Client: The target is 6-carboxy-5,6,7,8-tetrahydropterin synthase from Vibrio: MKTAMYIDDLTAIDFSVYDGTDIKGDSISLSVMVTGEENETGMISDFGKIKPKLKFICDEEVDHRLVCDSRYLTVDNDRSAGEFPVSGGIIHAQGPSVMFCAIPMVSEDYVADIKHYLITKFCQAMPEFEFEIELTRSTTASFQYNHGLKLHDGNCQRIIHGHSSDLEIQINGQTCPKHHDWMAANLNGKHFFNANDVAVGEERTTVRYSASQGDFEVQIPNQLVEIVQGEPSIENISKHIAVLVKDLNPDAHSVRVKVSEGLSKGAVTLA

The starting nanobody, numbered sequentially along its chain, is: DVQLQASGGGSVQAGGSLRLSCVASQNIVLSKSMGWYRQVPGSQRERVALIAPFFTEYAGSVEGRFTISRDNAKNSIYLQMNNLKPEDSAVYYCRALLYQEYWGQGTQVTVSS

This is the structural model for those sequences.
Amino acid sequence: MKTAMYIDDLTAIDFSVYDGTDIKGDSISLSVMVTGEENETGMISDFGKIKPKLKFICDEEVDHRLVCDSRYLTVDNDRSAGEFPVSGGIIHAQGPSVMFCAIPMVSEDYVADIKHYLITKFCQAMPEFEFEIELTRSTTASFQYNHGLKLHDGNCQRIIHGHSSDLEIQINGQTCPKHHDWMAANLNGKHFFNANDVAVGEERTTVRYSASQGDFEVQIPNQLVEIVQGEPSIENISKHIAVLVKDLNPDAHSVRVKVSEGLSKGAVTLA
Amino acid sequence: DVQLQASGGGSVQAGGSLRLSCVASQNIVLSKSMGWYRQVPGSQRERVALIAPFFTEYAGSVEGRFTISRDNAKNSIYLQMNNLKPEDSAVYYCRALLYQEYWGQGTQVTVSS
Repeated sequence: MKTAMYIDDLTAIDFSVYDGTDIKGDSISLSVMVTGEENETGMISDFGKIKPKLKFICDEEVDHRLVCDSRYLTVDNDRSAGEFPVSGGIIHAQGPSVMFCAIPMVSEDYVADIKHYLITKFCQAMPEFEFEIELTRSTTASFQYNHGLKLHDGNCQRIIHGHSSDLEIQINGQTCPKHHDWMAANLNGKHFFNANDVAVGEERTTVRYSASQGDFEVQIPNQLVEIVQGEPSIENISKHIAVLVKDLNPDAHSVRVKVSEGLSKGAVTLA
Repeated sequence: DVQLQASGGGSVQAGGSLRLSCVASQNIVLSKSMGWYRQVPGSQRERVALIAPFFTEYAGSVEGRFTISRDNAKNSIYLQMNNLKPEDSAVYYCRALLYQEYWGQGTQVTVSS
């Protein structure tokens, strides 16, 4: 007879990843099974103890980072720099090493590599247990995006991290699949930046900013950049989309945009 | 930060053609929509043509006669105006929408009968 504990939807992980072709934002939910010997109270572990510890590892190791194979990074003390060949050019990124998650990327699906990495970290932290992880991504996401929030005092300041997003557009109270599809295609794979932070060159846009974790810099091919007014928070992204839809529909009485930042949260703009 | 310079206006007889150009000071591949508007003194500015990543749109009064196009390599959009009519006489403005709207200075088109 064999018994395991389980925790469904323990945490969401939002990250960017270089998959060998593109940098994408993604959002996954983590579920775990824990196997180990029962203690004197008949418990493998206390949910109140193990859940926060596993969440902390996810938050420290993968969440709000750019996941990539270590072969793309050069590390110098606390700073890392990477060059990522993408469609239409090369993305250059540098900053504090904590903005990256360097792992071996050997699988066809990067989710499998992230799963293996997290199992290794869980086992290192709690060698008395065995872990099975399930990582679930959205099957309904409209687009994926990357961003960084310069004014944020936490991990959202990291200049490349990302999310999957559901998008809903209503014009005069009616859902509009045509505008949804155009907008989703246009935004997919983009890096969102504050207009005040960009230096637009002939082929690439440079963004540099300093925040509490250190100095950040990226150079991104112009076609992968989405410039917004103000910080690229989900609130300002929803406003940006609403402005674009309203511009295409100047006679509309109302435009409603609902857009998620990862799983089960986001912003709504009514224009 | 983005500056638009419109040119190519002038005087022409009815039935003639003109081509307007609008050059941007910044890479226009970042613009989500661009367009041409026109204004007769005492009237509101009206949209004549729009170009967005996946479609174009024209005012009914110019459909079939005007063509908007975009050349990202030259940071430019164009308005080819054929079979011009006196009622097409106006100041023509180019506009770009990125995170906010930007307007060029107008170029006068005058069509004599």

Consultant: All structures and outcomes here are model predictions, untested by experiment.

Client: What happens with L30S, F55W and L97V in the binder?

Consultant: The step is computed to be strongly unfavorable. Originally, the binder's L30 in CDR1 touches target V200, N222 and V225, its F55 in CDR2 meets W182 and L248, and its L97 in CDR3 meets L244 and D247. The variant has no reliable placement, so the cause is unclear.

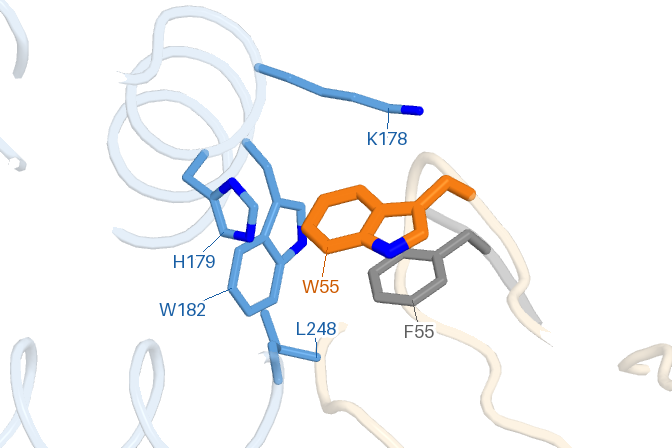
F55W near target K178, H179, W182 and L248, with the old side chain gray, the new one orange and target residues blue. Only one of the repeated predictions is pictured each time, with dashes for its possible hydrogen bonds; the text goes by what most predictions agree on, which may be fewer bonds.

Client: What about K32R, P53F and Y99N?

Consultant: That is a predicted loss, again with an uncertain pose. The binder's K32 in CDR1 forms a salt bridge with target E226, while its P53 in CDR2 grazes N186. Its Y99 in CDR3 covers target A195, I227, V228 and Q229, a largely nonpolar patch that asparagine may suit poorly.

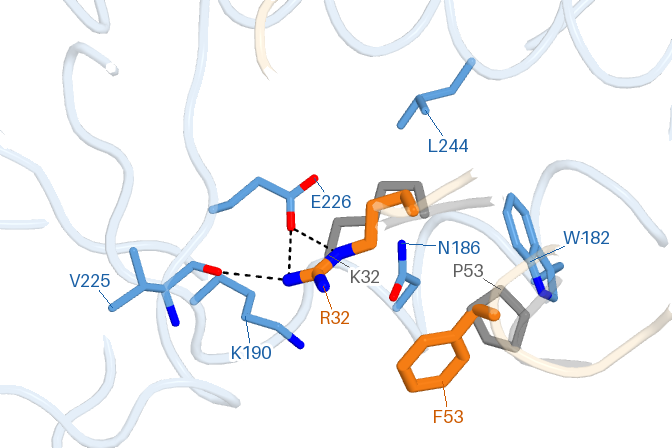
K32R and P53F with target W182, N186, K190 and E226.

Client: And K32M, L97K and Q100S?

Consultant: They are predicted to be strongly deleterious. Methionine cannot form the salt bridge to target E226, lysine puts charge where leucine meets target L244, and the binder's Q100 only brushes Q229. Without a dependable pose, these are just possible causes.

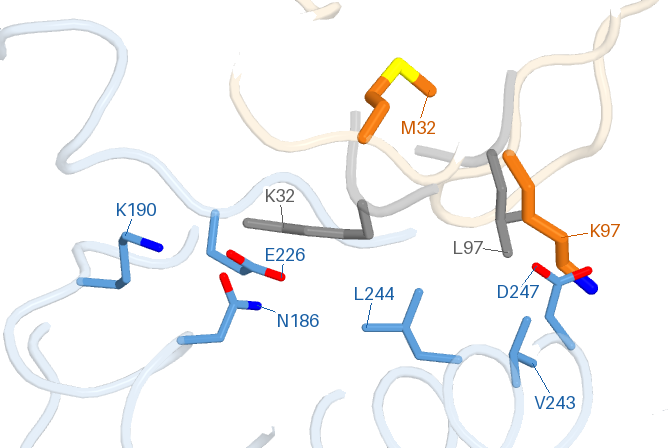
K32M and L97K, overlaid on the earlier pose, near target E226, L244 and D247.

Client: How do L30N, F55Y and E101P fare?

Consultant: They give a large predicted gain and become the incumbent. Y55 keeps the contacts with target W182 and L248 and adds K178. N30 gives up leucine's contacts, and position 101 has no lasting ones before or after. Elsewhere in CDR1, the binder's N27 now hydrogen-bonds backbone to backbone with target E202 and also bonds to N222, while its S31 reaches Q223. That rearrangement may help, but no substitution can be credited alone.

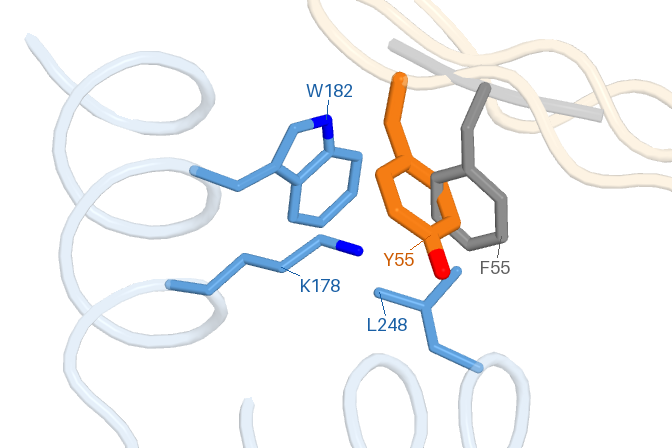
F55Y beside target K178, W182 and L248.

Client: On that incumbent, what do N27D, S33A and L50I do?

Consultant: The combination is computed to be unfavorable. D27 loses the hydrogen bonds to target E202 and N222, perhaps because acidic E202 and E203 repel it. Binder positions 33 and 50 make only light contact around target D247 and L248, before and after.

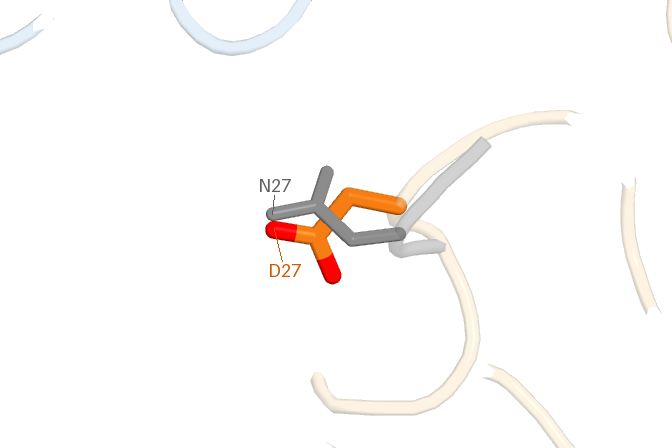
N27D, with the old binder overlaid on the new pose and no target residue near enough to draw.

Client: What of L50Y, A52S and L97R?

Consultant: A loss is predicted. In CDR2, Y50 rests more fully against target L248, and S52 keeps alanine's contact with W182. R97 retains its neighbors and adds a salt bridge to target D247. However, the binder's N27 loses its bonds to E202 and N222, which may outweigh the local additions.

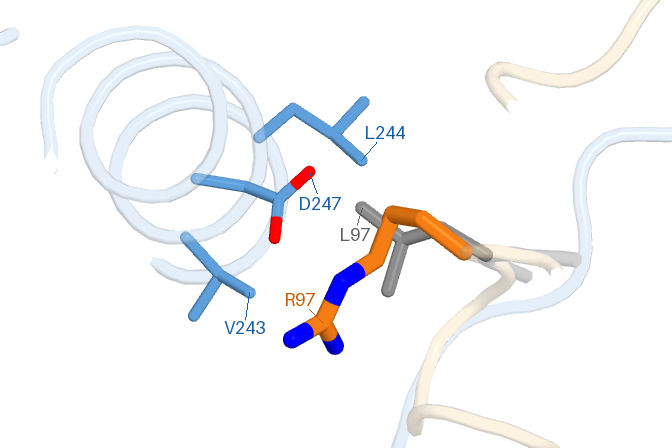
L97R with target V243, L244 and D247.

Client: Suppose we make N27S, P53V, Y55K and Y99V?

Consultant: That is computed to be strongly unfavorable, and the binder cannot be placed with confidence. The step alters N27's bonding side chain, both tyrosine contacts and P53, whose backbone hydrogen-bonds to target W182 in the incumbent. Their effects cannot be separated.

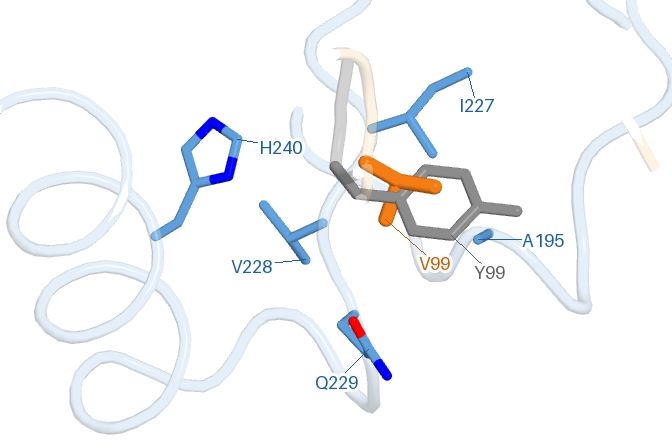
Y99V beside target A195, I227, V228 and Q229.

Client: What comes of S33G, P53I and Y55S?

Consultant: A large predicted loss, with no trustworthy pose. G33 has no hydroxyl to offer target D247, and S55 is probably too short to span W182 and L248. Replacing P53 may also loosen CDR2, since proline restrains the backbone.

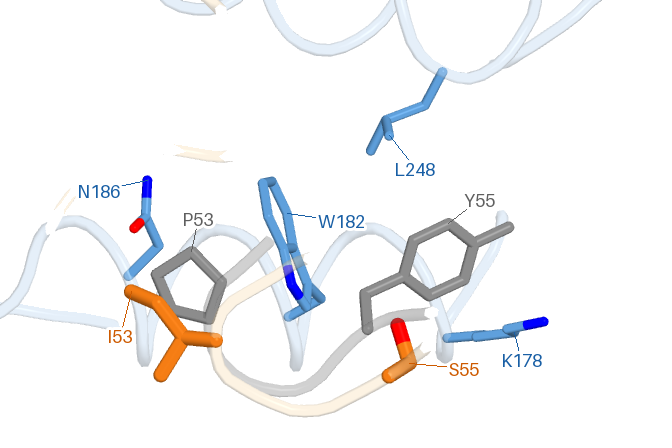
Y55S and P53I, overlaid on the earlier pose, near target K178, W182, N186 and L248.

Client: How about N27Y, Y55F, L98I and Y99F?

Consultant: Together they are predicted to be deleterious. Y27 lies against target G201 and E202 but lacks asparagine's hydrogen bonds, and F55 loses K178. In CDR3, I98 firms up a faint contact with target I227, and F99 keeps all of tyrosine's partners. The ring thus seems sufficient for those contacts, and the cost may lie at 27 or 55.

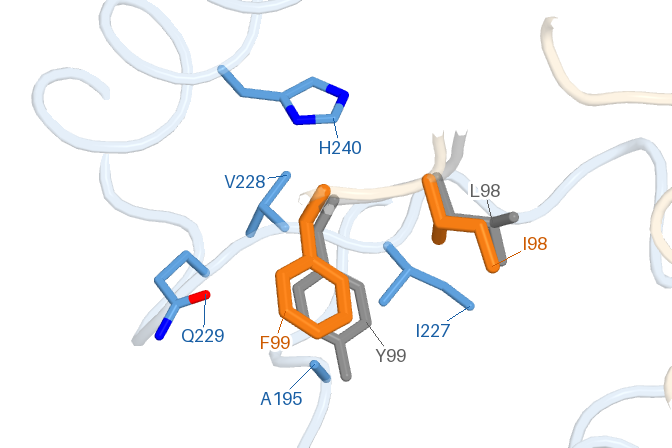
Y99F and L98I with target A195, I227, V228 and Q229.

Client: And F54R, L98N and Y99G?

Consultant: The predicted loss is large. R54 only skims target W182 and A185, where phenylalanine sits snugly, and N98 makes faint contacts. G99 forms a backbone hydrogen bond to target Q229 but leaves the nonpolar patch bare, a plausible cost. The binder's L97 also loses L244, and its N27 loses the bond to N222.

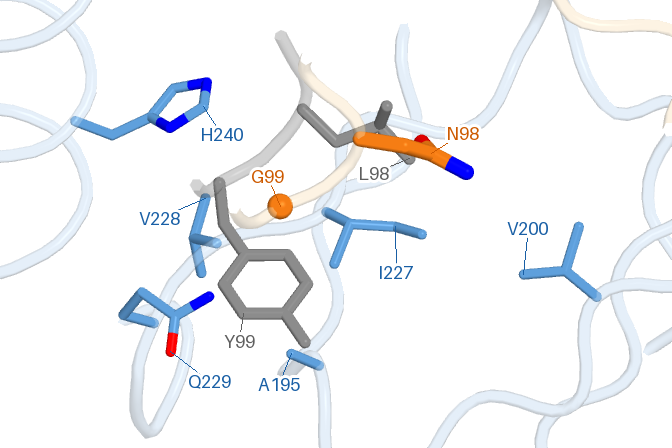
Y99G and L98N near target A195, I227, V228 and Q229.

Client: What do N30L, F54G and L98I bring?

Consultant: They are computed to be strongly favorable, making a new incumbent. I98 again settles against target I227. The restored L30 has no persistent contact, and G54 gives up most of phenylalanine's, so that ring appears dispensable. Meanwhile, the binder's Q26 gains target G201 and E202, and its I28 gains V200. Better seating of CDR1 may explain the result, though no substitution is isolated.

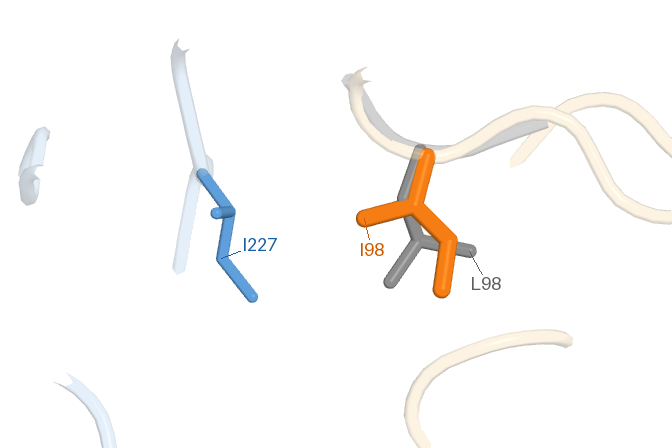
L98I against target I227.

Client: From there, what about S31L, S33G and L97I?

Consultant: That step is predicted to be strongly deleterious. L31 loses serine's contact with target Q223, and G33 loses the hydrogen bond to D247, while I97 preserves leucine's contacts. The binder's Q26 and N27 also lose contacts at target E202, so the damage seems to lie in CDR1.

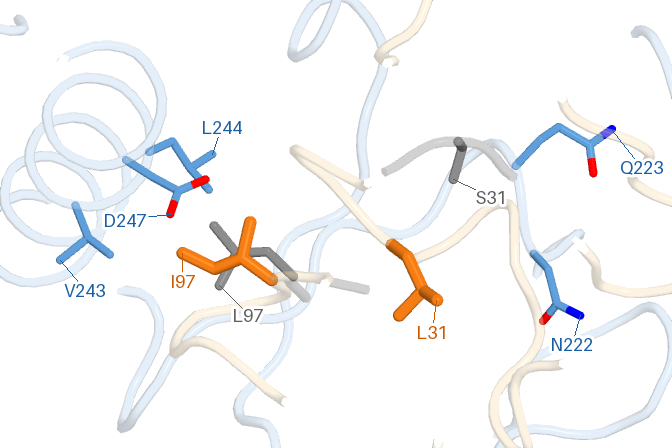
L97I and S31L with target Q223, L244 and D247.

Client: What follows from N27K, P53M, L97H and Y99S?

Consultant: A large loss is predicted, and the pose shifts. K27 trades its hydrogen bonds for a salt bridge with target E202, and M53 trades its backbone bond for contacts with W182, M183 and N186. H97 loses target D247, while S99 bonds to Q229 but loses A195. The new contacts apparently fail to make up for the old arrangement.

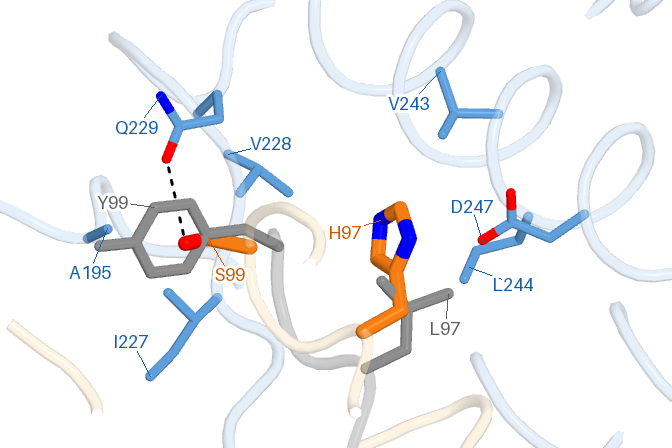
Y99S and L97H near target I227, Q229, L244 and D247.

Client: And Q26K, S31T, P53L and I98W?

Consultant: These are computed to be strongly unfavorable. The binder repositions, with L53 spreading along the target's W182 helix, W98 covering A195 and I227 through Q229, and T31 moving from Q223 to I227. K26 loses target V200 through E202, and the binder's N27 loses its hydrogen bonds. Extra bulk may be displacing CDR1.

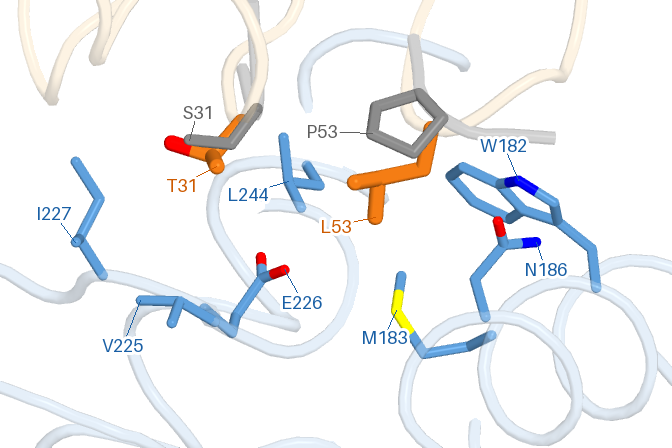
P53L and S31T, with the old binder overlaid on the new pose, near target W182, N186 and I227.

Client: How do K32F, Y55Q and L97S turn out?

Consultant: They amount to a predicted loss, with a shifted pose. F32 meets target I227, V228 and H240, giving up the E226 salt bridge and a hydrogen bond to the V225 backbone. Q55 keeps only W182, and S97 bonds to D247 but loses L244. Escaping the like charge of target K190 at position 32 seems insufficient compensation.

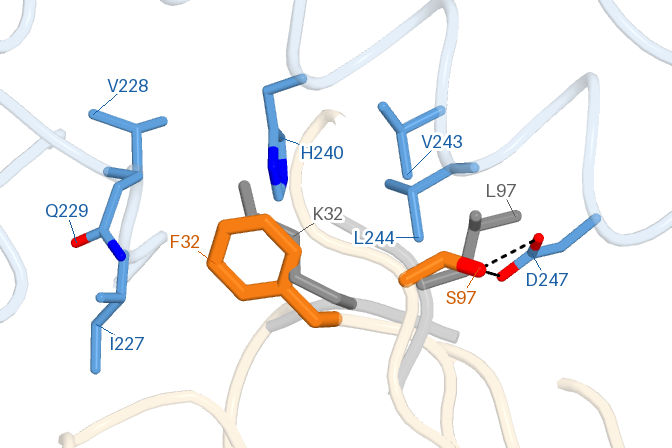
K32F and L97S, with the old binder overlaid on the new pose, near target I227, H240, L244 and D247.

Client: What about S31G, L50I, A52G and Y55K?

Consultant: This step is predicted to be beneficial and becomes the incumbent. K55 stays against target W182 and hydrogen-bonds to N249 and the L248 backbone, plausibly because lysine combines a nonpolar stem with a polar tip. G31 trades target Q223 for a backbone bond to N186, while I50 and G52 make only light contacts. The binder's I28 gains V225, though its R47 and P53 each lose a hydrogen bond. Y55K and L50I also appear in losing steps, so the accompanying substitutions probably matter.

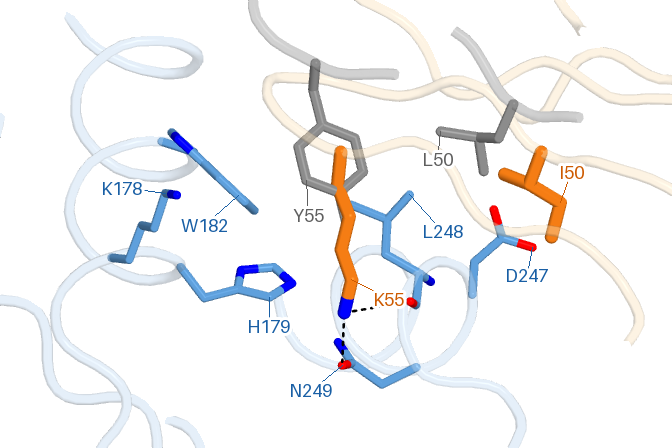
Y55K and L50I with target W182, D247, L248 and N249.

Client: Which design is best overall?

Consultant: This incumbent, a large predicted gain over the start, with a confidently modelled interface. It carries S31G, L50I, A52G, F54G, F55K, L98I and E101P: DVQLQASGGGSVQAGGSLRLSCVASQNIVLGKSMGWYRQVPGSQRERVAIIGPGKTEYAGSVEGRFTISRDNAKNSIYLQMNNLKPEDSAVYYCRALIYQPYWGQGTQVTVSS

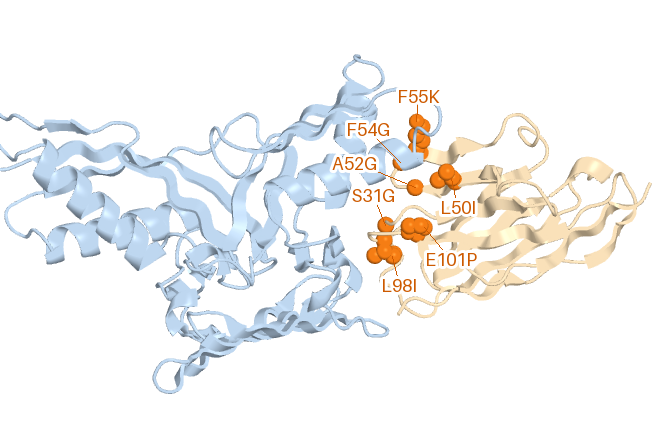
The final complex, with the target pale blue, the binder pale orange and side chains differing from the start as orange spheres.

Client: What does this target want from a binder?

Consultant: The predictions favor a well-seated CDR1, with Q26 and N27 hydrogen-bonding around target V200, E202 and N222, and nonpolar I28 against V200, V225 and I227. They favor the binder's K32 pairing with target E226, and its S33 and R95 engaging D247. In CDR3, they favor aliphatic side chains at 97 and 98 against target L244 and I227, and an aromatic ring at 99 over A195 and I227 through Q229. In CDR2, they favor proline at 53 and a long side chain with a polar tip at 55 beside target W182, while glycine is tolerated at 52 and 54.

Every step replacing N27, K32, S33, P53, L97 or Y99 is a predicted loss, although always in combination with other substitutions. The predictions argue most against stripping the ring from 99 and against adding bulk or salt bridges at the expense of CDR1's hydrogen bonds.